# Building a Two-Helix Minibinder Against an OmpA-like Domain

The target is a bacterial OmpA-like domain-containing protein.

Target sequence: MIDLPADILFDFDKAILRADAEQSLRKAAELLGSYPTAPVKVNGHTDGKGSDAYNDPLSLRRAQAVATWLKKNSGRGSTVAGLGKRRPVADNANADGSDNPDGRQRNRRVEIVIQPAAPKAATQE

Starting binder, 67 residues: SKYSDEEAYAKIKSFFTQIAEIIYLLFLVLEDDEEDEEADYINISQLKKQLKNLIKKLVSFLKELAQ

Predicted structure:
């Protein structure tokens, strides 16, 4: 599993990759090279701000942008899902109810999931 | 009306911005020469569904403004 912070990939509320996102995406593509035949899924996530009706489509578009980049630049196909705010990895708010910007930043991410399959090395017979 | 001119403009701009993003992403997917047509079909179908839903929401909003 590879987590890419959305803030390095996209401008606020946008789903078109920033020009400087390429370095992070190339590192992700390099890691995928260790699993050349494994199916890949790309999941988009938002923080807890906003409605599901806004966040679900945004997260799907963001996942698609990353998936399209990987296909064009490494030949690796994938499927996409937009999970909106439903799968946080950190608290969006502190226990006292105040905002938690660091948690929200961790939740704003695109997740690249390598499905179960072992890479095959061709070095020994 | 229920919305100020500024609020209505902002919502319309947001709809068109999202529609433009979907059209661009569809262009990139359809331009690509690839072996994995099944994955592309699913991804294109999801983007087309989003586009349809956004257009329906935009039309609904415009009807609301006309009342």
């Amino acid at each position: 599993m590879i987590d890419l912070p959305a803030d390095i990939l996209f401008d606020f509320d946008k789903a078109i990759l920033r020009a400087d996102a390429e370095q992070s995406l190339r590192k992700a593509a390099e890691l995928l090279g260790s699993y050349p035949t494994a199916p890949v899924k790309v999941n988009g996530h938002t923080d807890g701000k906003g409605s599901d009706a806004y966040n679900d489509p945004l997260s799907l578009r963001r996942a698609q942008a990353v998936a399209t980049w990987l296909k064009k630049n490494s030949g690796r196909g994938s499927t996409v899902a937009g999970l909106g705010k439903r799968r946080p990895v950190a608290d969006n708010a502190n226990a006292d109810g105040s905002d938690n910007p660091d948690g929200r930043q961790r939740n704003r991410r695109v997740e690249i999931v390598i499905q179960p399959a072992a890479p095959k090395a061709a070095t020994q017979e | 009306s229920k919305y100020s001119d500024e609020e209505a403009y902002a919502k319309i701009k947001s709809f068109f911005t999202q529609i433009a993003e979907i059209i661009y992403l569809l262009f990139l997917v359809l331009e690509d020469d690839e072996e994995d047509e099944e994955a592309d079909y699913i991804n294109i179908s999801q983007l087309k569904k989003q586009l349809k839903n956004l257009i329906k929401k935009l039309v609904s909003f415009l009807k609301e403004l006309a009342q």

Every structure and every binding outcome below is computed from models of the target and binder together, not measured.

## The helix 1 face, near Gln64 and Thr68

The first design makes a single swap, V29L. Val29 sits on the binder's helix 1, where it only grazes Gln64 and Thr68 on a target helix. Carrying V29L, the binder is predicted to form a stronger interaction with the target than the starting design does, so the swap is kept. In the model, Leu29 now rests firmly against the target's Gln64. Leu is larger than Val and just as greasy, so the likely gain is a fuller contact at this spot.

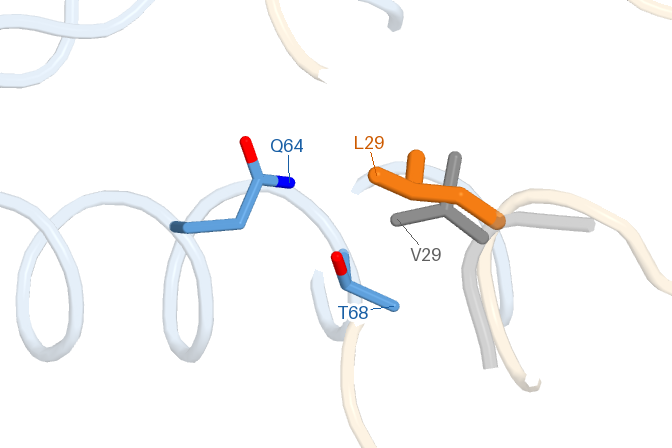
Close-up of V29L, with the old side chain in gray, the new one in orange and the target's Gln64 and Thr68 in blue. These views use one predicted model apiece and draw its polar contacts as dashes; the text counts only contacts that most of the models share.

The next design combines three swaps: L28A, E35S and L58F. In the running best, Leu28 on helix 1 packs against the target's Thr68. Glu35, in the loop between the binder's helices, and Leu58, on helix 2, have no steady contact with the target. The prediction for L28A, E35S and L58F together reads: probably a better binder. All three are carried forward. Ala28 makes only light contact with the target's Thr68 and Lys72, Ser35 brushes Lys71, and Phe58 still touches nothing on the target. These contacts don't explain the improvement, and the three swaps can't be separated.

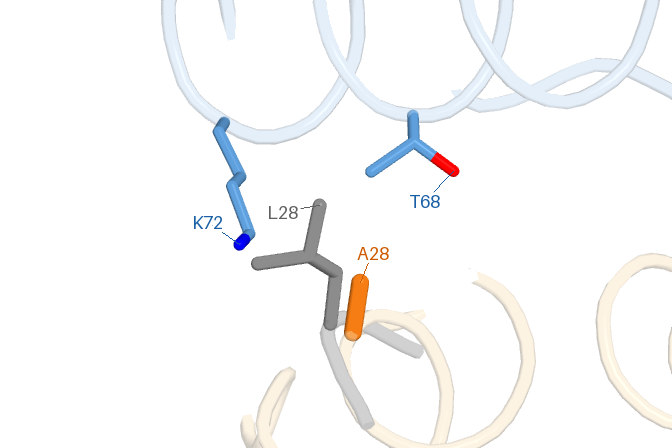
Close-up of L28A beside the target's Thr68 and Lys72.

## Polar contacts along both helices

Now a single swap on helix 2, Q50M. Gln50 is busy in the running best: its side chain hydrogen-bonds to the backbone of the target's Pro57 and to Arg61, and it packs against both residues. With Q50M in place, binding to the target is predicted to be far weaker than for the running best, and the swap is dropped. The model finds no reliable placement for this variant, so its new contacts can't be read. Met is close to Gln in size but lacks its polar amide group, so it probably can't replace those hydrogen bonds.

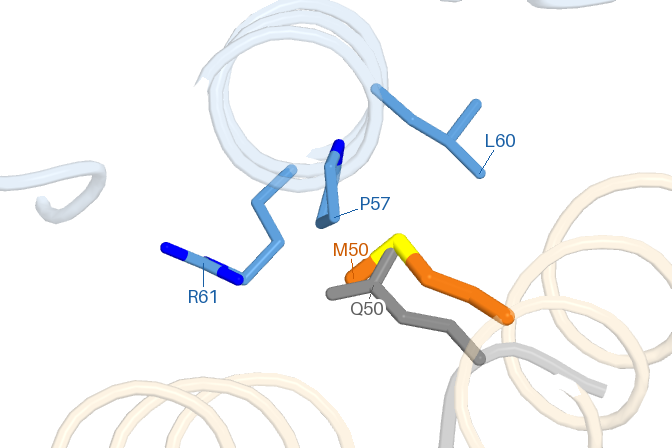
Close-up of Q50M near the target's Pro57, Leu60 and Arg61.

The following design carries I22V, E34L and N43D. Ile22, on helix 1, packs against the target's Arg61. Glu34, in the loop, uses its backbone to hydrogen-bond to Lys71. Asn43, on helix 2, packs against Gln64 and Val80, and its side chain hydrogen-bonds to the backbone of the target's Ser78 and Val80. The predicted verdict on the I22V, E34L and N43D variant is strongly detrimental, and the running best stands. Again there is no dependable pose to inspect. Asp is about the size of Asn but brings a negative charge, which may suit those backbone partners less well, though the other two swaps could share the blame.

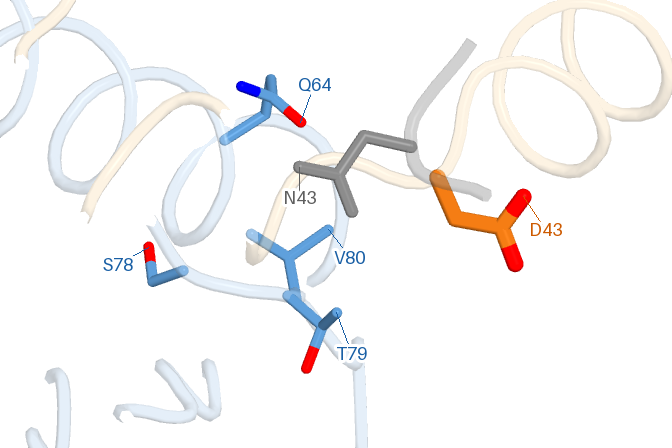
Close-up of N43D, laid onto the earlier design's pose, with the target's Gln64, Ser78, Thr79 and Val80.

E21K, S35R and A39S come next. Glu21, on helix 1, packs against the target's Ala15 and Ile16, hydrogen-bonds through its side chain to the backbone of Ala15, and forms a salt bridge with Arg61. Ser35 grazes Lys71, and Ala39, near the start of helix 2, lightly touches Ser78 and Thr79. The E21K, S35R and A39S variant's grip on the target is predicted to be much looser than before, so nothing is kept. The model can't place it with confidence. Lys21 would put a positive charge where Glu21 had paired with the target's positive Arg61, a plausible source of trouble, although the swaps weren't tested apart.

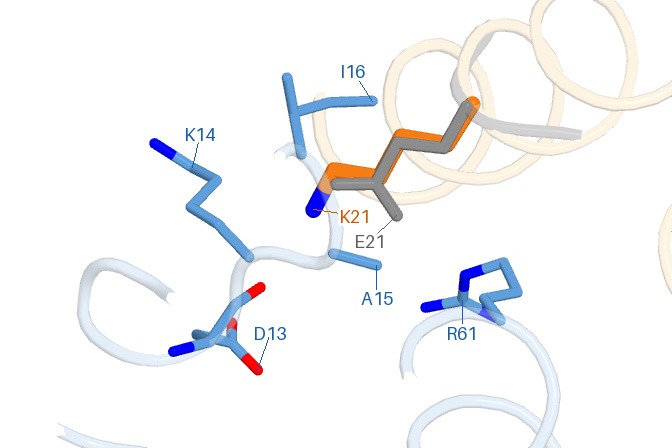
Close-up of E21K, laid onto the earlier design's pose, with the target's Asp13, Lys14, Ala15, Ile16 and Arg61.

Another trio follows: A28L, E34D and N43E. Ala28 has only its light touches on the target's Thr68 and Lys72, Glu34 its backbone hydrogen bond to Lys71, and Asn43 its packing and paired hydrogen bonds around Ser78 and Val80. With A28L, E34D and N43E, binding is predicted to come out far weaker than for the running best, which stays unchanged. No trustworthy pose emerges here either. Glu43 is both charged and longer than Asn, so it may fit this polar site poorly, but that remains a guess while three swaps move at once.

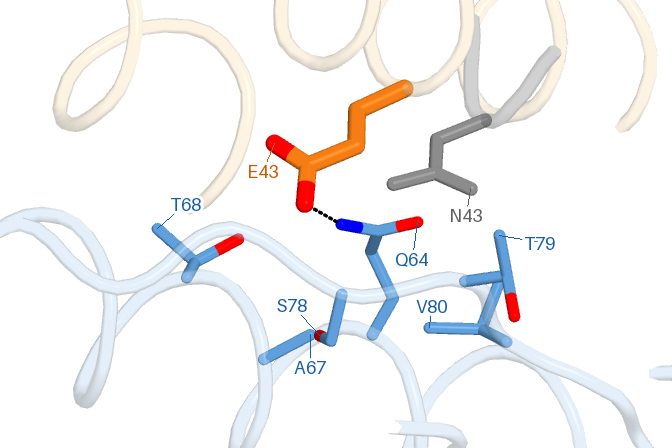
Close-up of N43E around the target's Gln64, Ala67, Thr68, Ser78, Thr79 and Val80.

The next design puts E21W, I22W and A28E on helix 1. The residues being replaced are Glu21, with its Ala15 and Arg61 interactions; Ile22, which packs against the target's Arg61; and Ala28, with its faint contacts to Thr68 and Lys72. Carrying E21W, I22W and A28E, the binder is predicted to form a far weaker interaction with the target than the running best does. The swaps are discarded, and the interface can't be modeled reliably. One likely problem is that Trp21 has no charge to pair with Arg61, but two bulky Trp residues and a new Glu arrive together, so no single cause stands out.

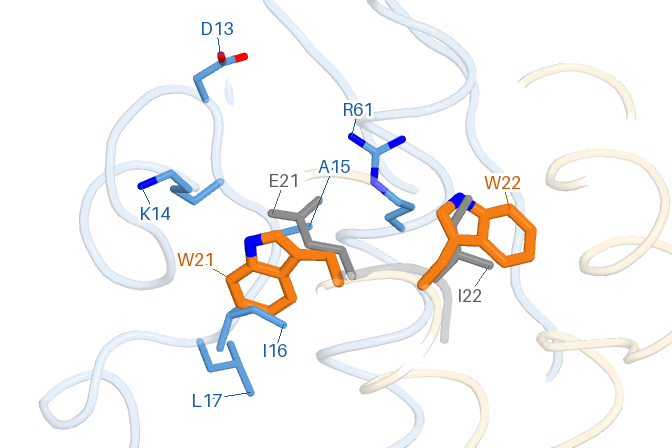
Close-up of E21W and I22W, laid onto the earlier design's pose, with the target's Asp13, Lys14, Ala15, Ile16, Leu17 and Arg61.

## The loop and the start of helix 2

Here the design changes D36L, A39E and K57R. Asp36 in the loop skims the target's Lys71, Ala39 lightly touches Ser78 and Thr79, and Lys57, farther along helix 2, barely meets Ala53. The prediction for D36L, A39E and K57R is that this is probably a better binder, and all three join the running best. Glu39 now packs against the target's Gly77, Ser78 and Thr79, while Leu36 and Arg57 touch about as little as their predecessors. Nearby, Ser35 gains a backbone hydrogen bond to Lys71 and Asp40 a salt bridge with it, while Asp32 loses its packing there. The pairing of negative Asp40 with positive Lys71 may help, but the three swaps share the credit.

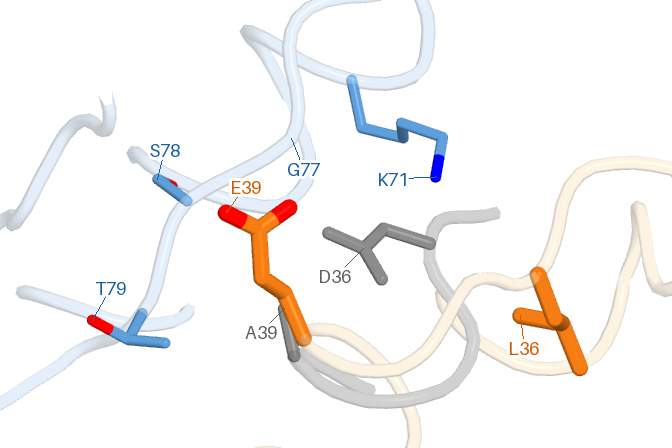
Close-up of A39E and D36L near the target's Lys71, Gly77, Ser78 and Thr79.

## Gln50 again, and back along helix 1

Position 50 returns with Q50N. Gln50 still hydrogen-bonds to the target's Pro57 backbone and to Arg61, and packs against both. With Q50N in place, binding to the target is predicted to be weaker than for the running best, so Gln50 stays. Asn50 keeps the hydrogen bond to the Pro57 backbone and packs against Pro57 and Leu60, but its contacts with Arg61 are gone, even as Arg57 of the binder gains packing on Ala53. Asn has the same amide group on a shorter side chain, which probably leaves it short of Arg61.

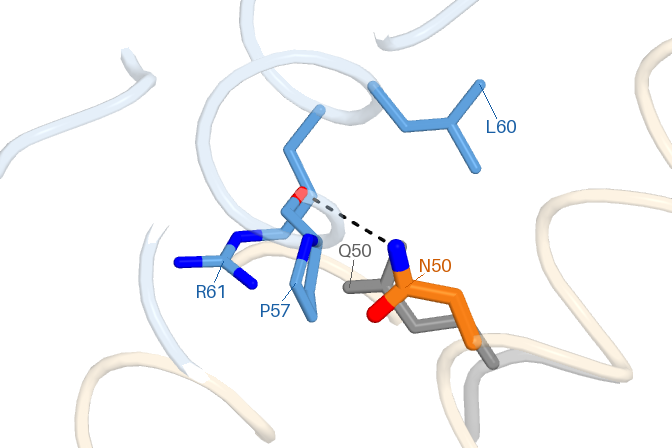
Close-up of Q50N near the target's Pro57, Leu60 and Arg61.

Then a lone swap in helix 1, A28P. Ala28 now has only a faint touch on the target's Thr68. The predicted verdict on the A28P variant is inconsequential, and the running best keeps its Ala. Pro28 makes no steady contact, and the binder's Leu29 and Asn43 both lose their packing on the target's Gln64. Those losses would suggest a weaker binder, so the contacts don't explain why the prediction holds level.

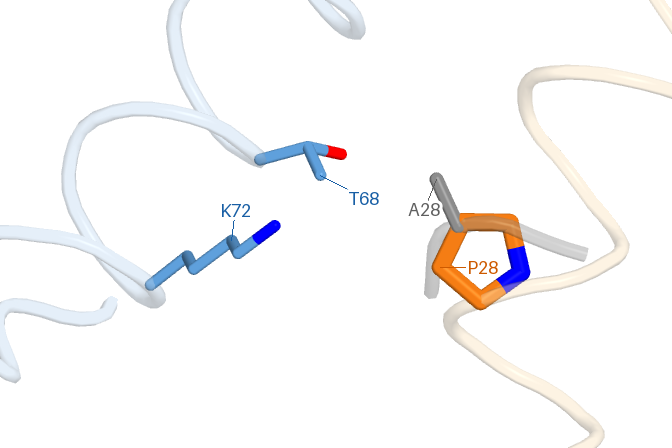
Close-up of A28P beside the target's Thr68 and Lys72.

S14L, Y24W and L36F arrive together. Ser14, early in helix 1, grazes the target's Tyr54; Tyr24, on the same helix, packs against Ile16; and Leu36 in the loop skims Lys71. The S14L, Y24W and L36F variant's grip on the target is predicted to be much looser than before, and the running best is unchanged. Yet Leu14 still grazes Tyr54 and Trp24 still packs against Ile16. Phe36 loses its light contact, and the binder's Asn43 gives up its hydrogen bond to the Val80 backbone. That lost bond may contribute, but the contacts hardly account for so large a drop.

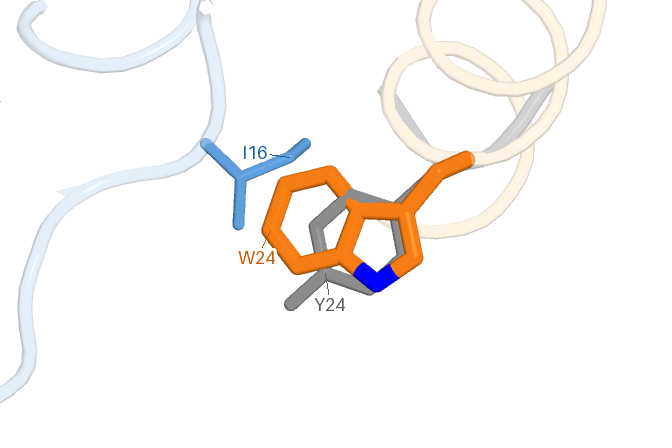
Close-up of Y24W against the target's Ile16.

Next, E21M alone. Glu21 packs against the target's Lys14, Ala15 and Ile16, hydrogen-bonds to the Ala15 backbone and holds its salt bridge with Arg61. With E21M, binding is predicted to come out far weaker than for the running best, so Glu21 remains. The model offers no reliable pose. Met is similar in length but uncharged, so it can't form the salt bridge. Because nothing else changes, this drop belongs to position 21.

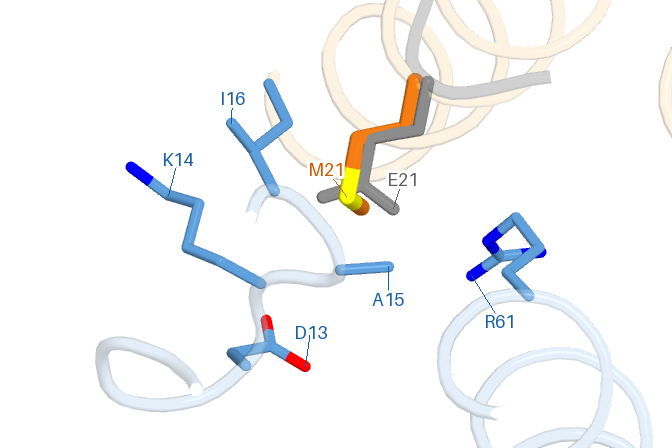
Close-up of E21M near the target's Asp13, Lys14, Ala15, Ile16 and Arg61.

## Around Ser78 and Lys71

E39A tests one of the newer residues by itself. Glu39 packs against the target's Gly77, Ser78 and Thr79. Carrying E39A, the binder is predicted to form an interaction with the target that matches that of the running best, which keeps its Glu. Ala39 only lightly touches Ser78 and Thr79, while the binder's Asn43 picks up packing on Thr79. That new contact may offset the loss of the larger side chain.

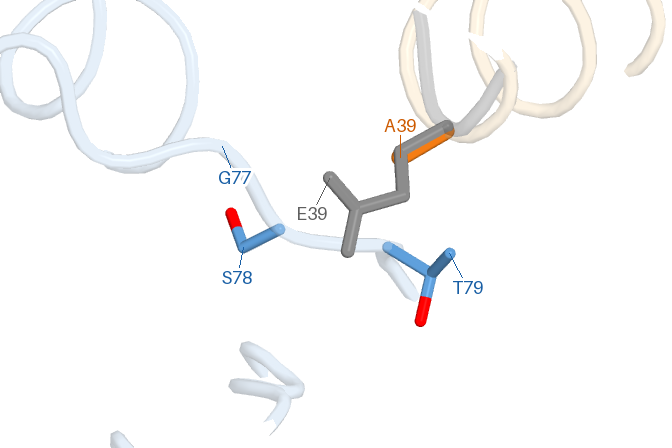
Close-up of E39A near the target's Gly77, Ser78 and Thr79.

The same stretch of helix 2 then takes E39L, D40Y and L47I. Glu39 packs as before, Asp40 forms a salt bridge with the target's Lys71, and Leu47 packs against Gln64. The prediction for E39L, D40Y and L47I is emphatic: probably a much worse binder. None is kept, and no clear pose is available. Tyr40 lacks the negative charge that Asp40 offers Lys71, a reasonable suspect, but the trio leaves the cause open.

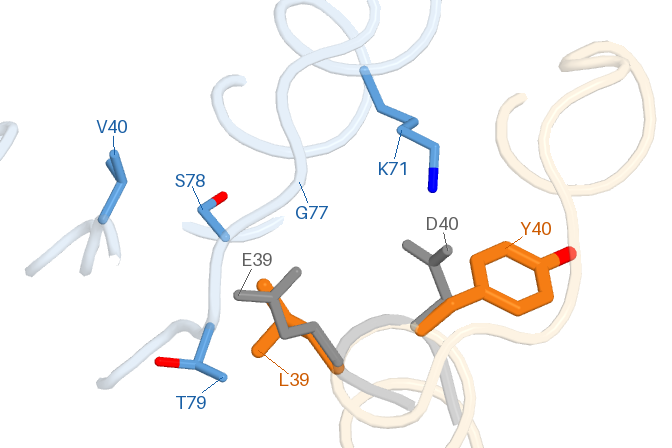
Close-up of E39L and D40Y, laid onto the earlier design's pose, with the target's Val40, Lys71, Gly77, Ser78 and Thr79.

## The surroundings of Arg61

Position 22 is now changed on its own, with I22T. Ile22 packs against the target's Arg61. With I22T in place, binding to the target is predicted to be far stronger than for the running best, and Thr22 is carried forward. Thr22 itself barely meets Arg61. Elsewhere, the binder's Gln18 gains packing on Tyr54 and Arg57 on Ala53, while Asn43 loses its packing on Gln64. Thr is smaller and more polar than Ile, which may suit a neighborhood built around a charged Arg.

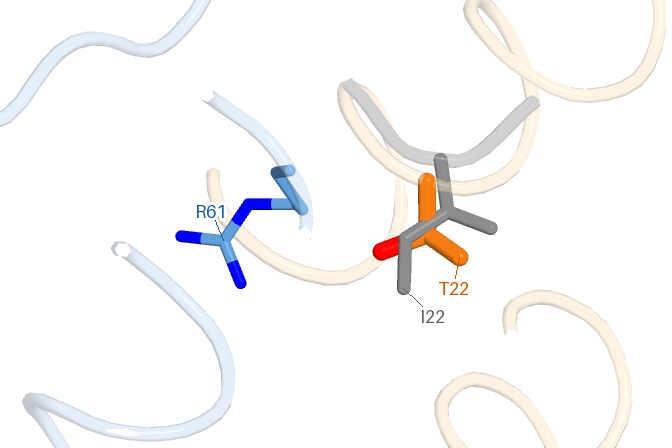
Close-up of I22T beside the target's Arg61.

On helix 2, the next swap is L54Q. Leu54 makes only slight contact with the target's Arg61. The predicted verdict on the L54Q variant is detrimental, so Leu54 stays. Gln54 touches Arg61 just as lightly, but the binder's Gln18 loses its packing on Tyr54 and Arg57 its packing on Ala53. The weaker prediction is consistent with those losses, though why this swap causes them isn't clear.

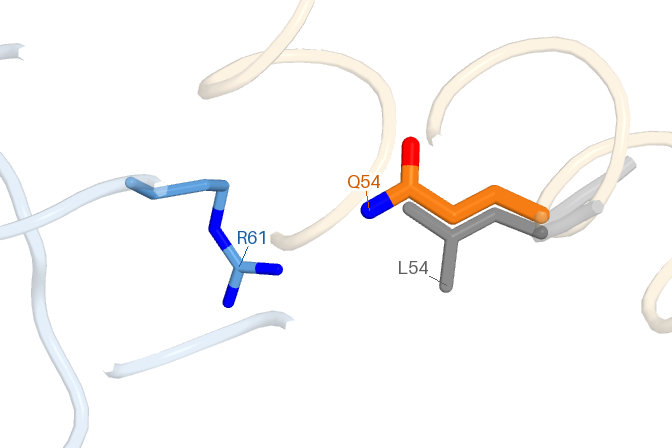
Close-up of L54Q beside the target's Arg61.

Q18V, A28G and L29T form the next design, all on helix 1. Gln18 packs against the target's Tyr54 and Arg61, Ala28 grazes Thr68, and Leu29 packs against Gln64. The Q18V, A28G and L29T variant's grip on the target is predicted to be much looser than before, and the running best holds. Val18 keeps Arg61 but loses Tyr54, Gly28 only skims Lys72, and Thr29 makes just light contact with Gln64 and Thr68. Arg57 of the binder also loses both its hydrogen bond to the Ala53 backbone and its packing there. Smaller side chains at all three positions probably leave less to hold on with, but their shares can't be divided.

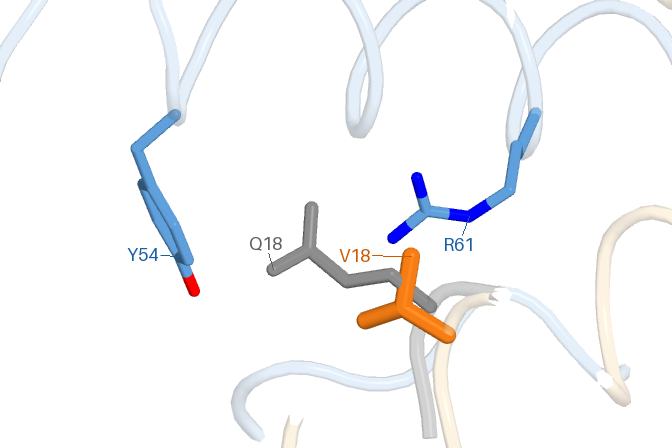
Close-up of Q18V near the target's Tyr54 and Arg61.

## The finished interface

The best design overall is the one that gained I22T, and it is predicted to bind far better than the starting design.

Final binder: SKYSDEEAYAKIKSFFTQIAETIYLLFALLEDDESLEEEDYINISQLKKQLKNLIKRFVSFLKELAQ

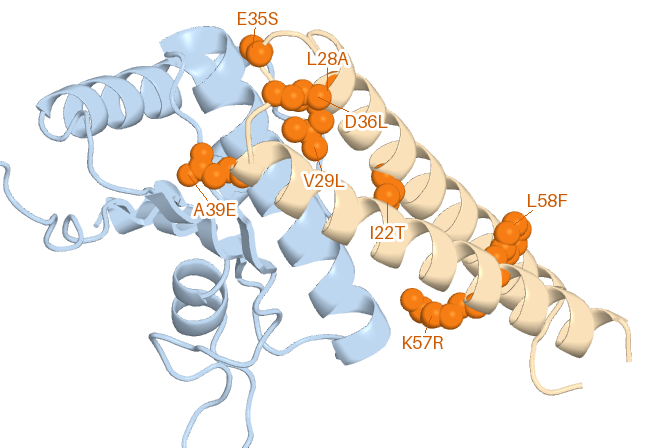
The whole final complex, with the target in pale blue, the binder in pale orange and the side chains that differ from the start as orange spheres.

## What this target wants from a binder

The predictions favor a negative side chain at position 21, facing the target's Arg61 and the Ala15 backbone. Met alone is predicted to be very costly there, and Lys and Trp appear only in designs that fare badly. Position 50 wants an amide long enough to reach both Arg61 and the Pro57 backbone: Gln does this, Asn falls short, and Met is worse still.

At position 22, small and polar Thr is favored over Ile, while Val and Trp appear only in failed combinations. Asn43 deserves care because it hydrogen-bonds to the backbone of Ser78 and Val80, and both designs that give it an acidic replacement do poorly, though never with that swap alone. Asp40 is a sensible match for Lys71, with the same caution.

Among the greasy positions, Leu29 is favored over Val for packing on Gln64, and Leu54 is worth keeping even though it touches little. Position 39 is more forgiving, with Glu and Ala predicted to be equal, and position 28 accepts Pro in place of Ala. The main things to avoid are losing the charge at 21, shortening or greasing the side chain at 50, and judging a swap only by the contacts it makes itself.